The target is a DipZ thioredoxin-like C-terminal domain-containing protein from unclassified Nitrososphaerota.

Target sequence: MKQDHFYLVGQWKNFSDRMQTVSYNGTIILPYYAKDVHIVAAGSYTDIQILLDGKAIAVNDSGLDLKNGTAHISEHRLYNIVSSEQVGSHILTIIAHQGCQIYTFTFG

Starting nanobody, numbered sequentially along the chain: DVQLVESGGGLVQAGGSLGLSCAASGTITNVLYMGWYRQAPGKQREMVATSLASGSIWYADSAKGRFTISRDNAKNTVYLQMNSLKPEDTAVYYCNYLEALSDDEYASYWGQGTQVTVSS

Structure prediction before any mutation:
């Protein structure tokens, strides 16, 4: 898993291929330069909440898997979290609820 | 309750330097990051540099090697030293802090902005 430029808050268990929240919530602070952000994630009917640049993510920036700033996580798959009209530099805050497993981030 | 005030902007010749500062009034306890954004005319606001609570620092590619972010926690102040300035750096520069109020409650603070103009 590629974890080079992010910061974890809360308690996380690190595996060879993923990170899993151990506490009630775990938070990822992810600076990036891209148009789209996807995550490969899995869980047992858990979810993530998204802030973009410290604010609730706007509809125009919300990826296909986001509804009202929330993505529901269960299947092990790629989730489309941010889908902006233009490439740009941003900070993504991912608030992952207990049991959420994050494998990798991809950027488009 | 918390107010951020930027200063240090101005007019400078290409190749010159400016130092920006952003002072926070009030108490901020759980800062997840503090950083600088900029917005040029006709463009979207973009992050330029951020200092994460872990101590890690991130720079946009346009800023790498020329800009340095630093902070003074005793003064609740973040700085951006900008060297080798180019006309493309002309923008209003904003500071931004993200505070965690709880496990799932966050507050974002923004300054009013300071104009940086780089003439050729």
């Amino acid at each position: 898993m590629k974890q080079d430029h992010f910061y974890l808050v809360g308690q996380w268990k690190n595996f060879s291929d993923r990170m899993q929240t151990v506490s009630y919530n775990g938070t990822i602070i992810l600076p990036y330069y891209a148009k789209d952000v996807h995550i490969v994630a899995a869980g047992s009917y858990t979810d993530i909440q998204i802030l973009l640049d410290g604010k609730a993510i706007a509809v125009n920036d919300s990826g296909l898997d986001l509804k009202n700033g929330t993505a529901h996580i269960s299947e092990h798959r790629l989730y489309n979290i941010v889908s902006s009209e233009q490439v740009g530099s941003h900070i993504l805050t991912i608030i992952a609820h207990q049991g959420c497993q994050i494998y990798t981030f991809t950027f488009g | 309750d918390v107010q951020l005030v930027e200063s240090g902007g101005g007019l400078v010749q290409a190749g010159g330097s400016l130092g920006l500062s952003c002072a926070a009034s009030g108490t901020i306890t759980n800062v997840l990051y503090m950083g600088w954004y900029r917005q040029a005319p006709g463009k979207q606001r973009e992050m330029v540099a951020t200092s994460l609570a872990s101590g890690s620092i991130w720079y946009a590619d346009s800023a790498k090697g020329r800009f340095t972010i630093s902070r003074d926690n005793a003064k609740n102040t973040v700085y951006l030293q900008m060297n080798s300035l180019k006309p493309e750096d002309t923008a209003v520069y904003y500071c931004n802090y993200l505070e965690a109020l709880s496990d799932d409650e966050y507050a974002s603070y923004w300054g009013q902005g300071t104009q940086v103009t780089v003439s050729s």

All structures and outcomes here come from computation, not from experiment.

## Trial 1: Thr50 to leucine

With leucine in place of the binder's Thr50, does predicted binding drop? Yes, it drops, so the starting design remains the incumbent, the best so far. In CDR2, threonine rests against the target's Ile91. Leucine keeps that contact and adds Pro31, while the binder's Leu52 reaches the target's Ile29. These added contacts don't explain the loss.

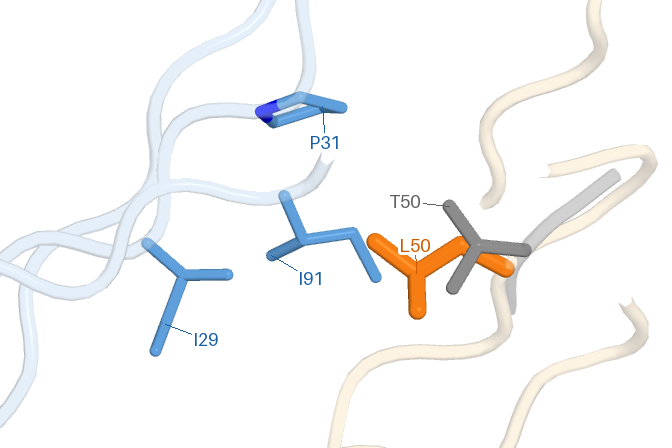
Leucine (orange) in place of Thr50 (gray), with the target's Ile29, Pro31 and Ile91 in blue. Throughout, dashed lines are the polar contacts of just the one model drawn; some don't hold up in repeat predictions, and the text doesn't count them.

## Trial 2: Leu32 to aspartate

Is aspartate in place of the binder's Leu32 worth it? Probably not; binding is predicted to fall sharply. This CDR1 leucine lies against the target's Ile29, and the variant has no reliable bound arrangement. Burying a charge against a hydrophobic side chain is probably too costly.

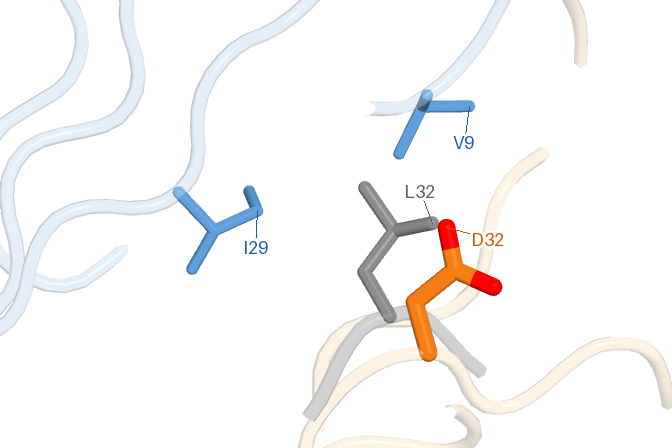
Aspartate in place of Leu32, overlaid on the earlier pose, with the target's Val9 and Ile29.

## Trial 3: Asp104 to asparagine

Does asparagine in place of Asp104 make a stronger binder or a weaker one? Neither; it is predicted to bind equivalently, and Asp104 stays. The CDR3 aspartate only grazes the target's Asn25, Gln49 and Ile95, and asparagine grazes just Asn25. The charge seems to matter little here.

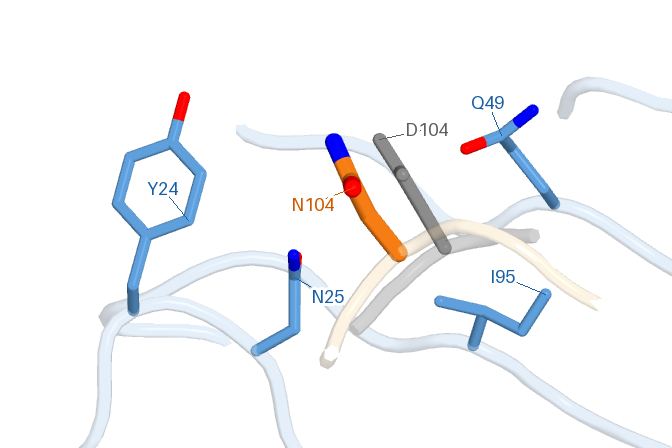
Asparagine in place of Asp104, with the target's Tyr24, Asn25, Gln49 and Ile95.

## Trial 4: Ser108 to asparagine

Does the nanobody bind more tightly with asparagine in place of Ser108? Yes, tighter binding is predicted, and this becomes the incumbent.

In CDR3, serine simply sits against the target's Gly54. Asparagine keeps that contact and hydrogen bonds to the backbone of Asp53 and Gly54, so its longer reach and amide group probably account for the gain. Elsewhere, the binder's Asp103 gains a backbone hydrogen bond to the target's Asn25, and its Trp110 leaves the target's Lys55.

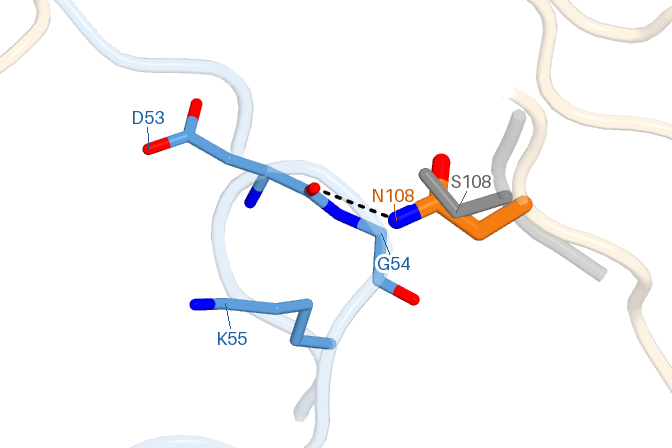
Asparagine in place of Ser108, with the target's Asp53, Gly54 and Lys55.

## Trial 5: Asn108 to isoleucine

Does isoleucine in place of the binder's Asn108 reduce predicted binding? Yes, greatly. The variant cannot be placed on the target with confidence. Isoleucine's side chain cannot make asparagine's hydrogen bonds, which likely leaves the target's backbone at Asp53 and Gly54 short of partners.

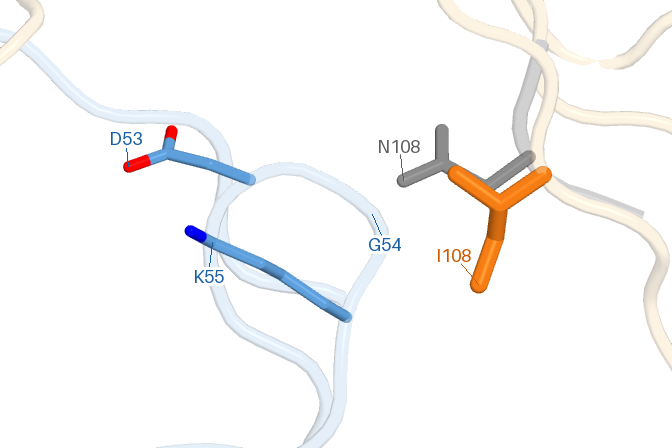
Isoleucine in place of Asn108, with the target's Asp53, Gly54 and Lys55.

## Trial 6: Asp103 to glutamate

True or false: glutamate in place of the binder's Asp103 would favor binding? False; predicted binding is about the same, and the edit is set aside. Glutamate keeps this CDR3 position's backbone hydrogen bond to the target's Asn25, adds a bond to that residue's backbone and leans on Tyr24. Perhaps these extras merely replace interactions with water.

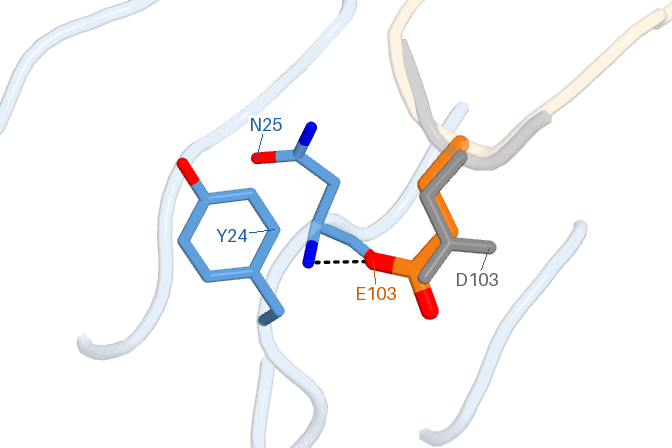
Glutamate in place of Asp103, with the target's Tyr24 and Asn25.

## Trial 7: Thr50 to tryptophan

Judge tryptophan in place of the binder's Thr50: does predicted binding drop? Yes, steeply. In the incumbent, threonine fits against the target's Pro31 and Ile91, whereas tryptophan yields no convincing complex. Together with the leucine result, this suggests that space here is limited.

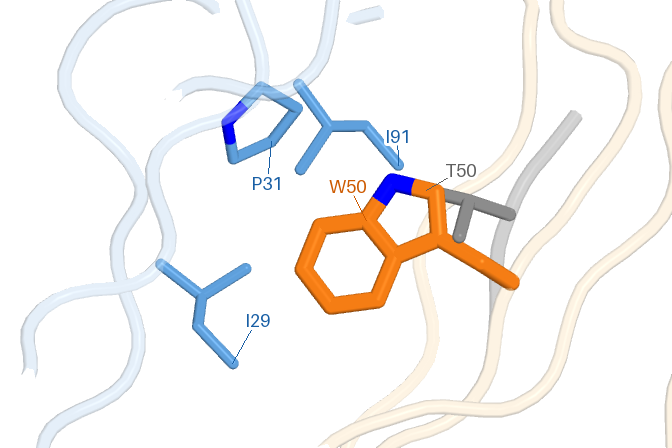
Tryptophan in place of Thr50, with the target's Ile29, Pro31 and Ile91.

## Trial 8: Asn108 to aspartate

Would aspartate in place of the binder's Asn108 pay off? Probably not; a large fall in binding is predicted. The nanobody sits differently, and residue 108 trades its hydrogen bonds to the target's Asp53 and Gly54 for contact with Val9. Aspartate has asparagine's shape, but its side chain cannot donate hydrogen bonds, and its charge may repel the target's Asp53.

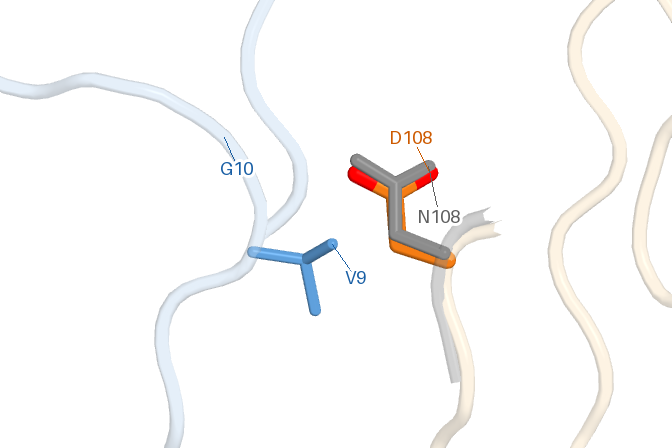
Aspartate in place of Asn108, with the old binder overlaid on the new pose, beside the target's Val9 and Gly10.

## Trial 9: Asp103 to glycine

Is the binder stronger or weaker with glycine in place of Asp103? Neither, by prediction, so the incumbent stands. Glycine loses the backbone hydrogen bond to the target's Asn25, but the binder's Asp104 bonds to that residue instead, possibly compensating. The binder's Thr50 also slips off the target's Pro31.

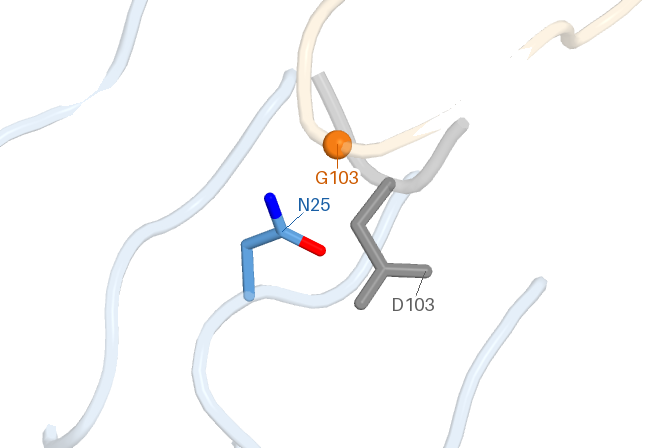
Glycine in place of Asp103, with the target's Asn25.

## Trial 10: Thr50 to serine

Does serine in place of the binder's Thr50 give tighter binding than the incumbent? No; predicted binding is far weaker, and the docking becomes uncertain. Serine keeps the hydroxyl but lacks the methyl group, which plausibly helps threonine meet the target's Pro31 and Ile91. With larger and smaller residues both losing, this spot seems to need a close fit.

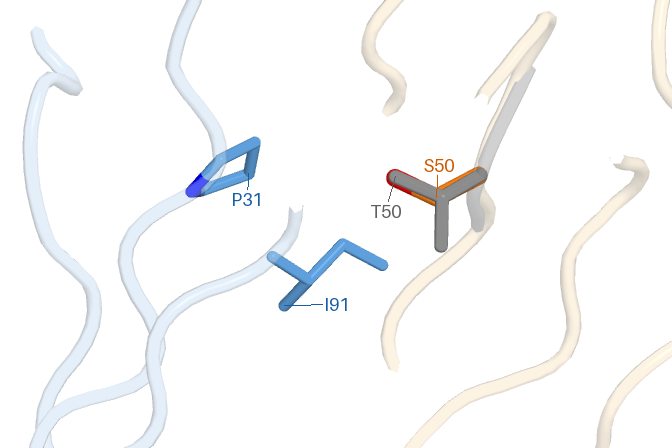
Serine in place of Thr50, overlaid on the earlier pose, with the target's Pro31 and Ile91.

## Trial 11: Ala53 to glycine

Does glycine in place of the binder's Ala53 reduce predicted binding? No, it increases it, and the edit joins Asn108 in the incumbent. By this stage the CDR2 alanine has no consistent target contact, and glycine only brushes the target's Tyr7. Contacts don't explain the gain, though glycine's flexibility may let the loop settle more comfortably.

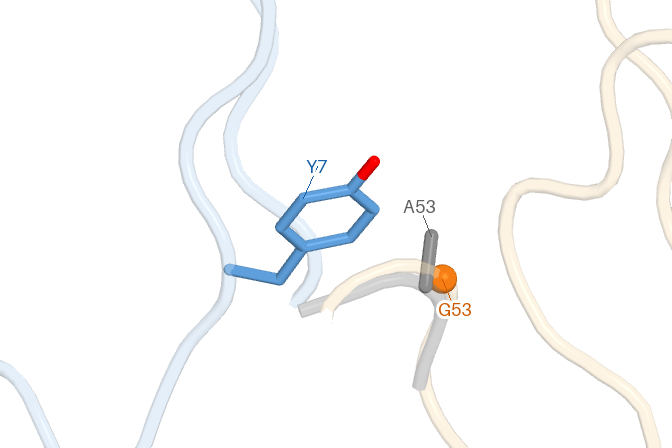
Glycine in place of Ala53, with the target's Tyr7.

## Trial 12: Leu32 to aspartate

True or false: in this updated binder, aspartate in place of Leu32 would favor binding? False; it is predicted to disfavor binding heavily. Leucine still covers the target's Ile29, and aspartate again leaves no dependable pose. The edits carried forward do not make up for it.

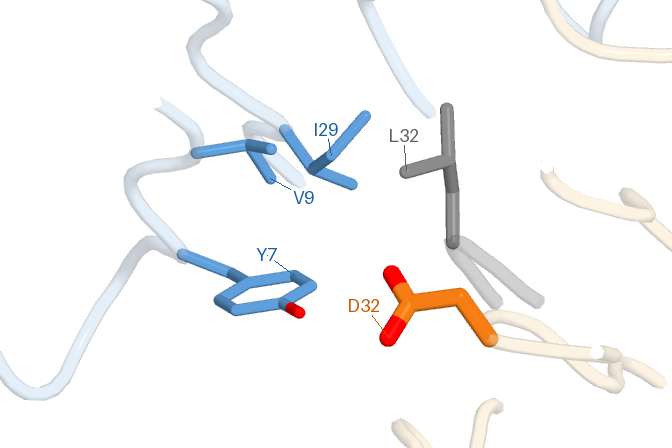
Aspartate in place of Leu32, overlaid on the earlier pose, with the target's Tyr7, Val9 and Ile29.

## Trial 13: Gly53 to glutamate

With glutamate in place of the binder's Gly53, does predicted binding drop? Yes, a long way. Glutamate gives up glycine's light touch on the target's Tyr7 and finds no lasting partner, too small a change to explain the result. The order of glycine, then alanine, then glutamate suggests that the loop prefers minimal bulk, though charge may contribute.

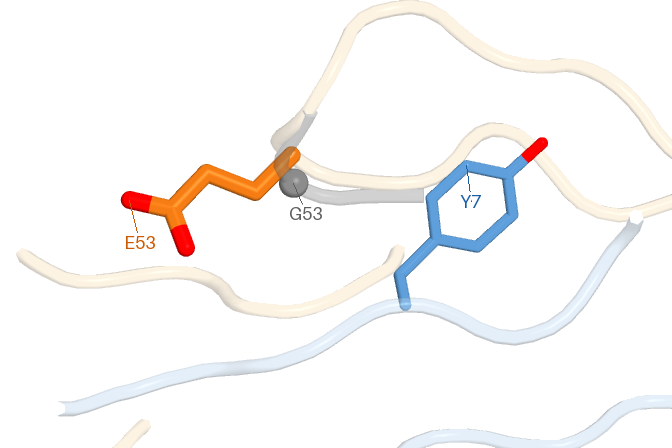
Glutamate in place of Gly53, with the target's Tyr7.

## Trial 14: Ser54 to glycine

Is glycine in place of the binder's Ser54 worth it? Not for binding; no real change is expected, and serine stays. This CDR2 position's contact with the target's Tyr7 fades, while the binder's Leu52 picks up the target's Phe6. The changes may cancel.

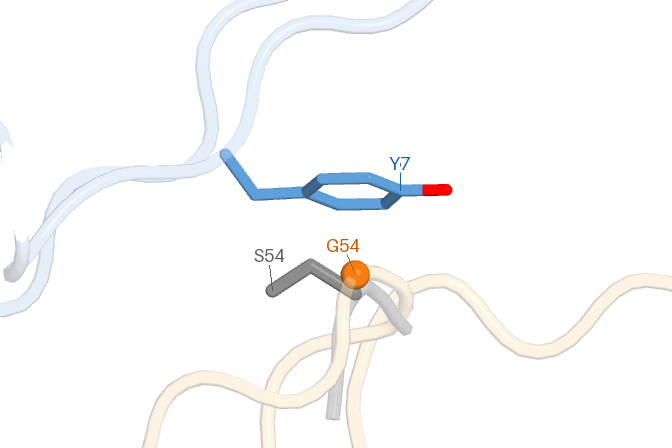
Glycine in place of Ser54, with the target's Tyr7.

## Trial 15: Asp103 to methionine

Which better describes the binder with methionine in place of Asp103: stronger or weaker? Neither; modelled binding is equivalent, and aspartate stays. The backbone hydrogen bond to the target's Asn25 gives way to simple packing, and the binder's Trp58 gains contact with the target's His5. With glutamate and glycine also neutral, position 103 looks permissive.

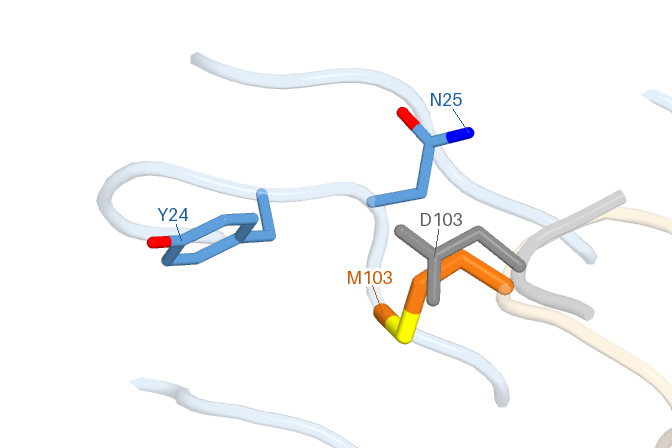
Methionine in place of Asp103, with the target's Tyr24 and Asn25.

## Trial 16: Trp58 to glutamate

Does the nanobody bind more tightly with glutamate in place of Trp58? No; computed binding is much weaker. The CDR2 tryptophan lies against the target's Pro31 and Tyr32, and without it no trustworthy complex emerges. A broad aromatic surface probably suits those rings far better than a flexible, charged chain.

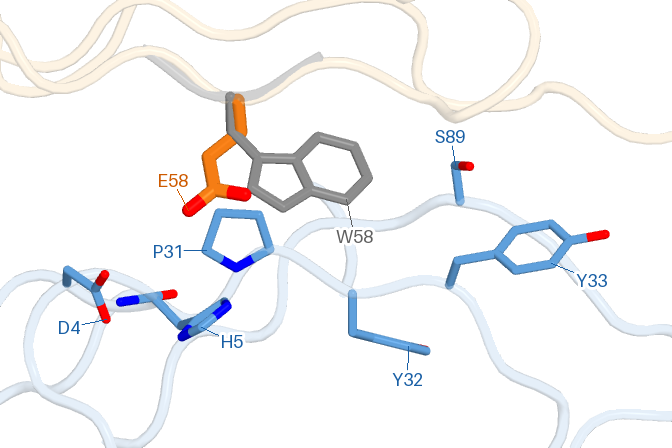
Glutamate in place of Trp58, overlaid on the earlier pose, with target residues including His5, Pro31 and Tyr32.

## Trial 17: Leu98 to phenylalanine

Does phenylalanine in place of the binder's Leu98 reduce binding? No, an increase is predicted, and the edit enters the incumbent. From CDR3, leucine scarcely reaches the target's Gly54 and Thr93. Phenylalanine presses against both and against Leu51, so its larger, flat ring appears to fill space that leucine leaves open.

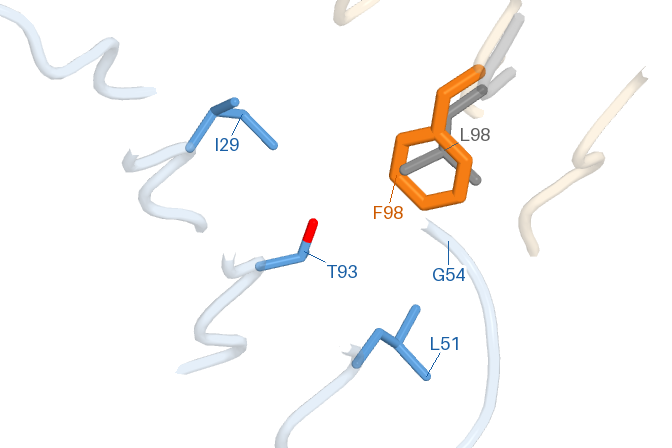
Phenylalanine in place of Leu98, with the target's Ile29, Leu51, Gly54 and Thr93.

## Trial 18: Tyr106 to serine

True or false: serine in place of the binder's Tyr106 would favor binding? False; a large loss is predicted. This CDR3 tyrosine hydrogen bonds to the target's Thr27 and rests on Leu51 and Ile95, while serine only skims Leu51. The ring likely both covers the hydrophobic patch and holds the hydroxyl within reach of its partner.

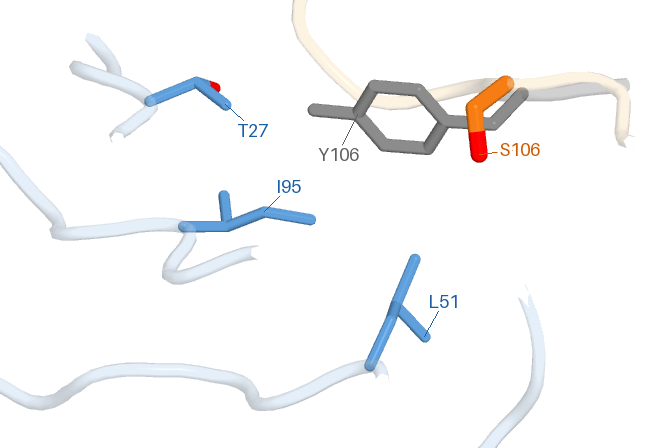
Serine in place of Tyr106, with the target's Thr27, Leu51 and Ile95.

## What this target wants

The best design carries glycine in place of Ala53, phenylalanine in place of Leu98 and asparagine in place of Ser108. It is predicted to bind far better than the start.

Final sequence: DVQLVESGGGLVQAGGSLGLSCAASGTITNVLYMGWYRQAPGKQREMVATSLGSGSIWYADSAKGRFTISRDNAKNTVYLQMNSLKPEDTAVYYCNYFEALSDDEYANYWGQGTQVTVSS

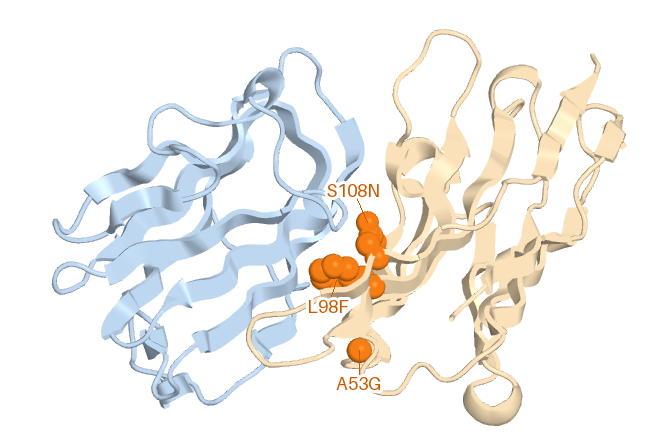
The final complex, with the target pale blue, the binder pale orange and side chains that differ from the start as orange spheres.

The predictions favor hydrophobic and aromatic cover for the target's strands: the binder's Leu32 on the target's Ile29, Trp58 on Pro31 and Tyr32, Phe98 on Leu51 and Thr93, and Tyr106 on Leu51 and Ile95. For the target's loop at Asp53 and Gly54, they favor a neutral hydrogen bond donor at binder position 108, with asparagine the best tried. In CDR2 they prefer threonine at 50 and glycine at 53. The binder's Tyr33, Tyr37, Met47 and Leu52 also contact the target, but their importance is untested.

Binder positions 54, 103 and 104 accept the edits tried without predicted benefit. The predictions argue against acidic residues at 32, 53, 58 and 108, isoleucine at 108, a larger or smaller side chain at 50, and removing the ring at 106.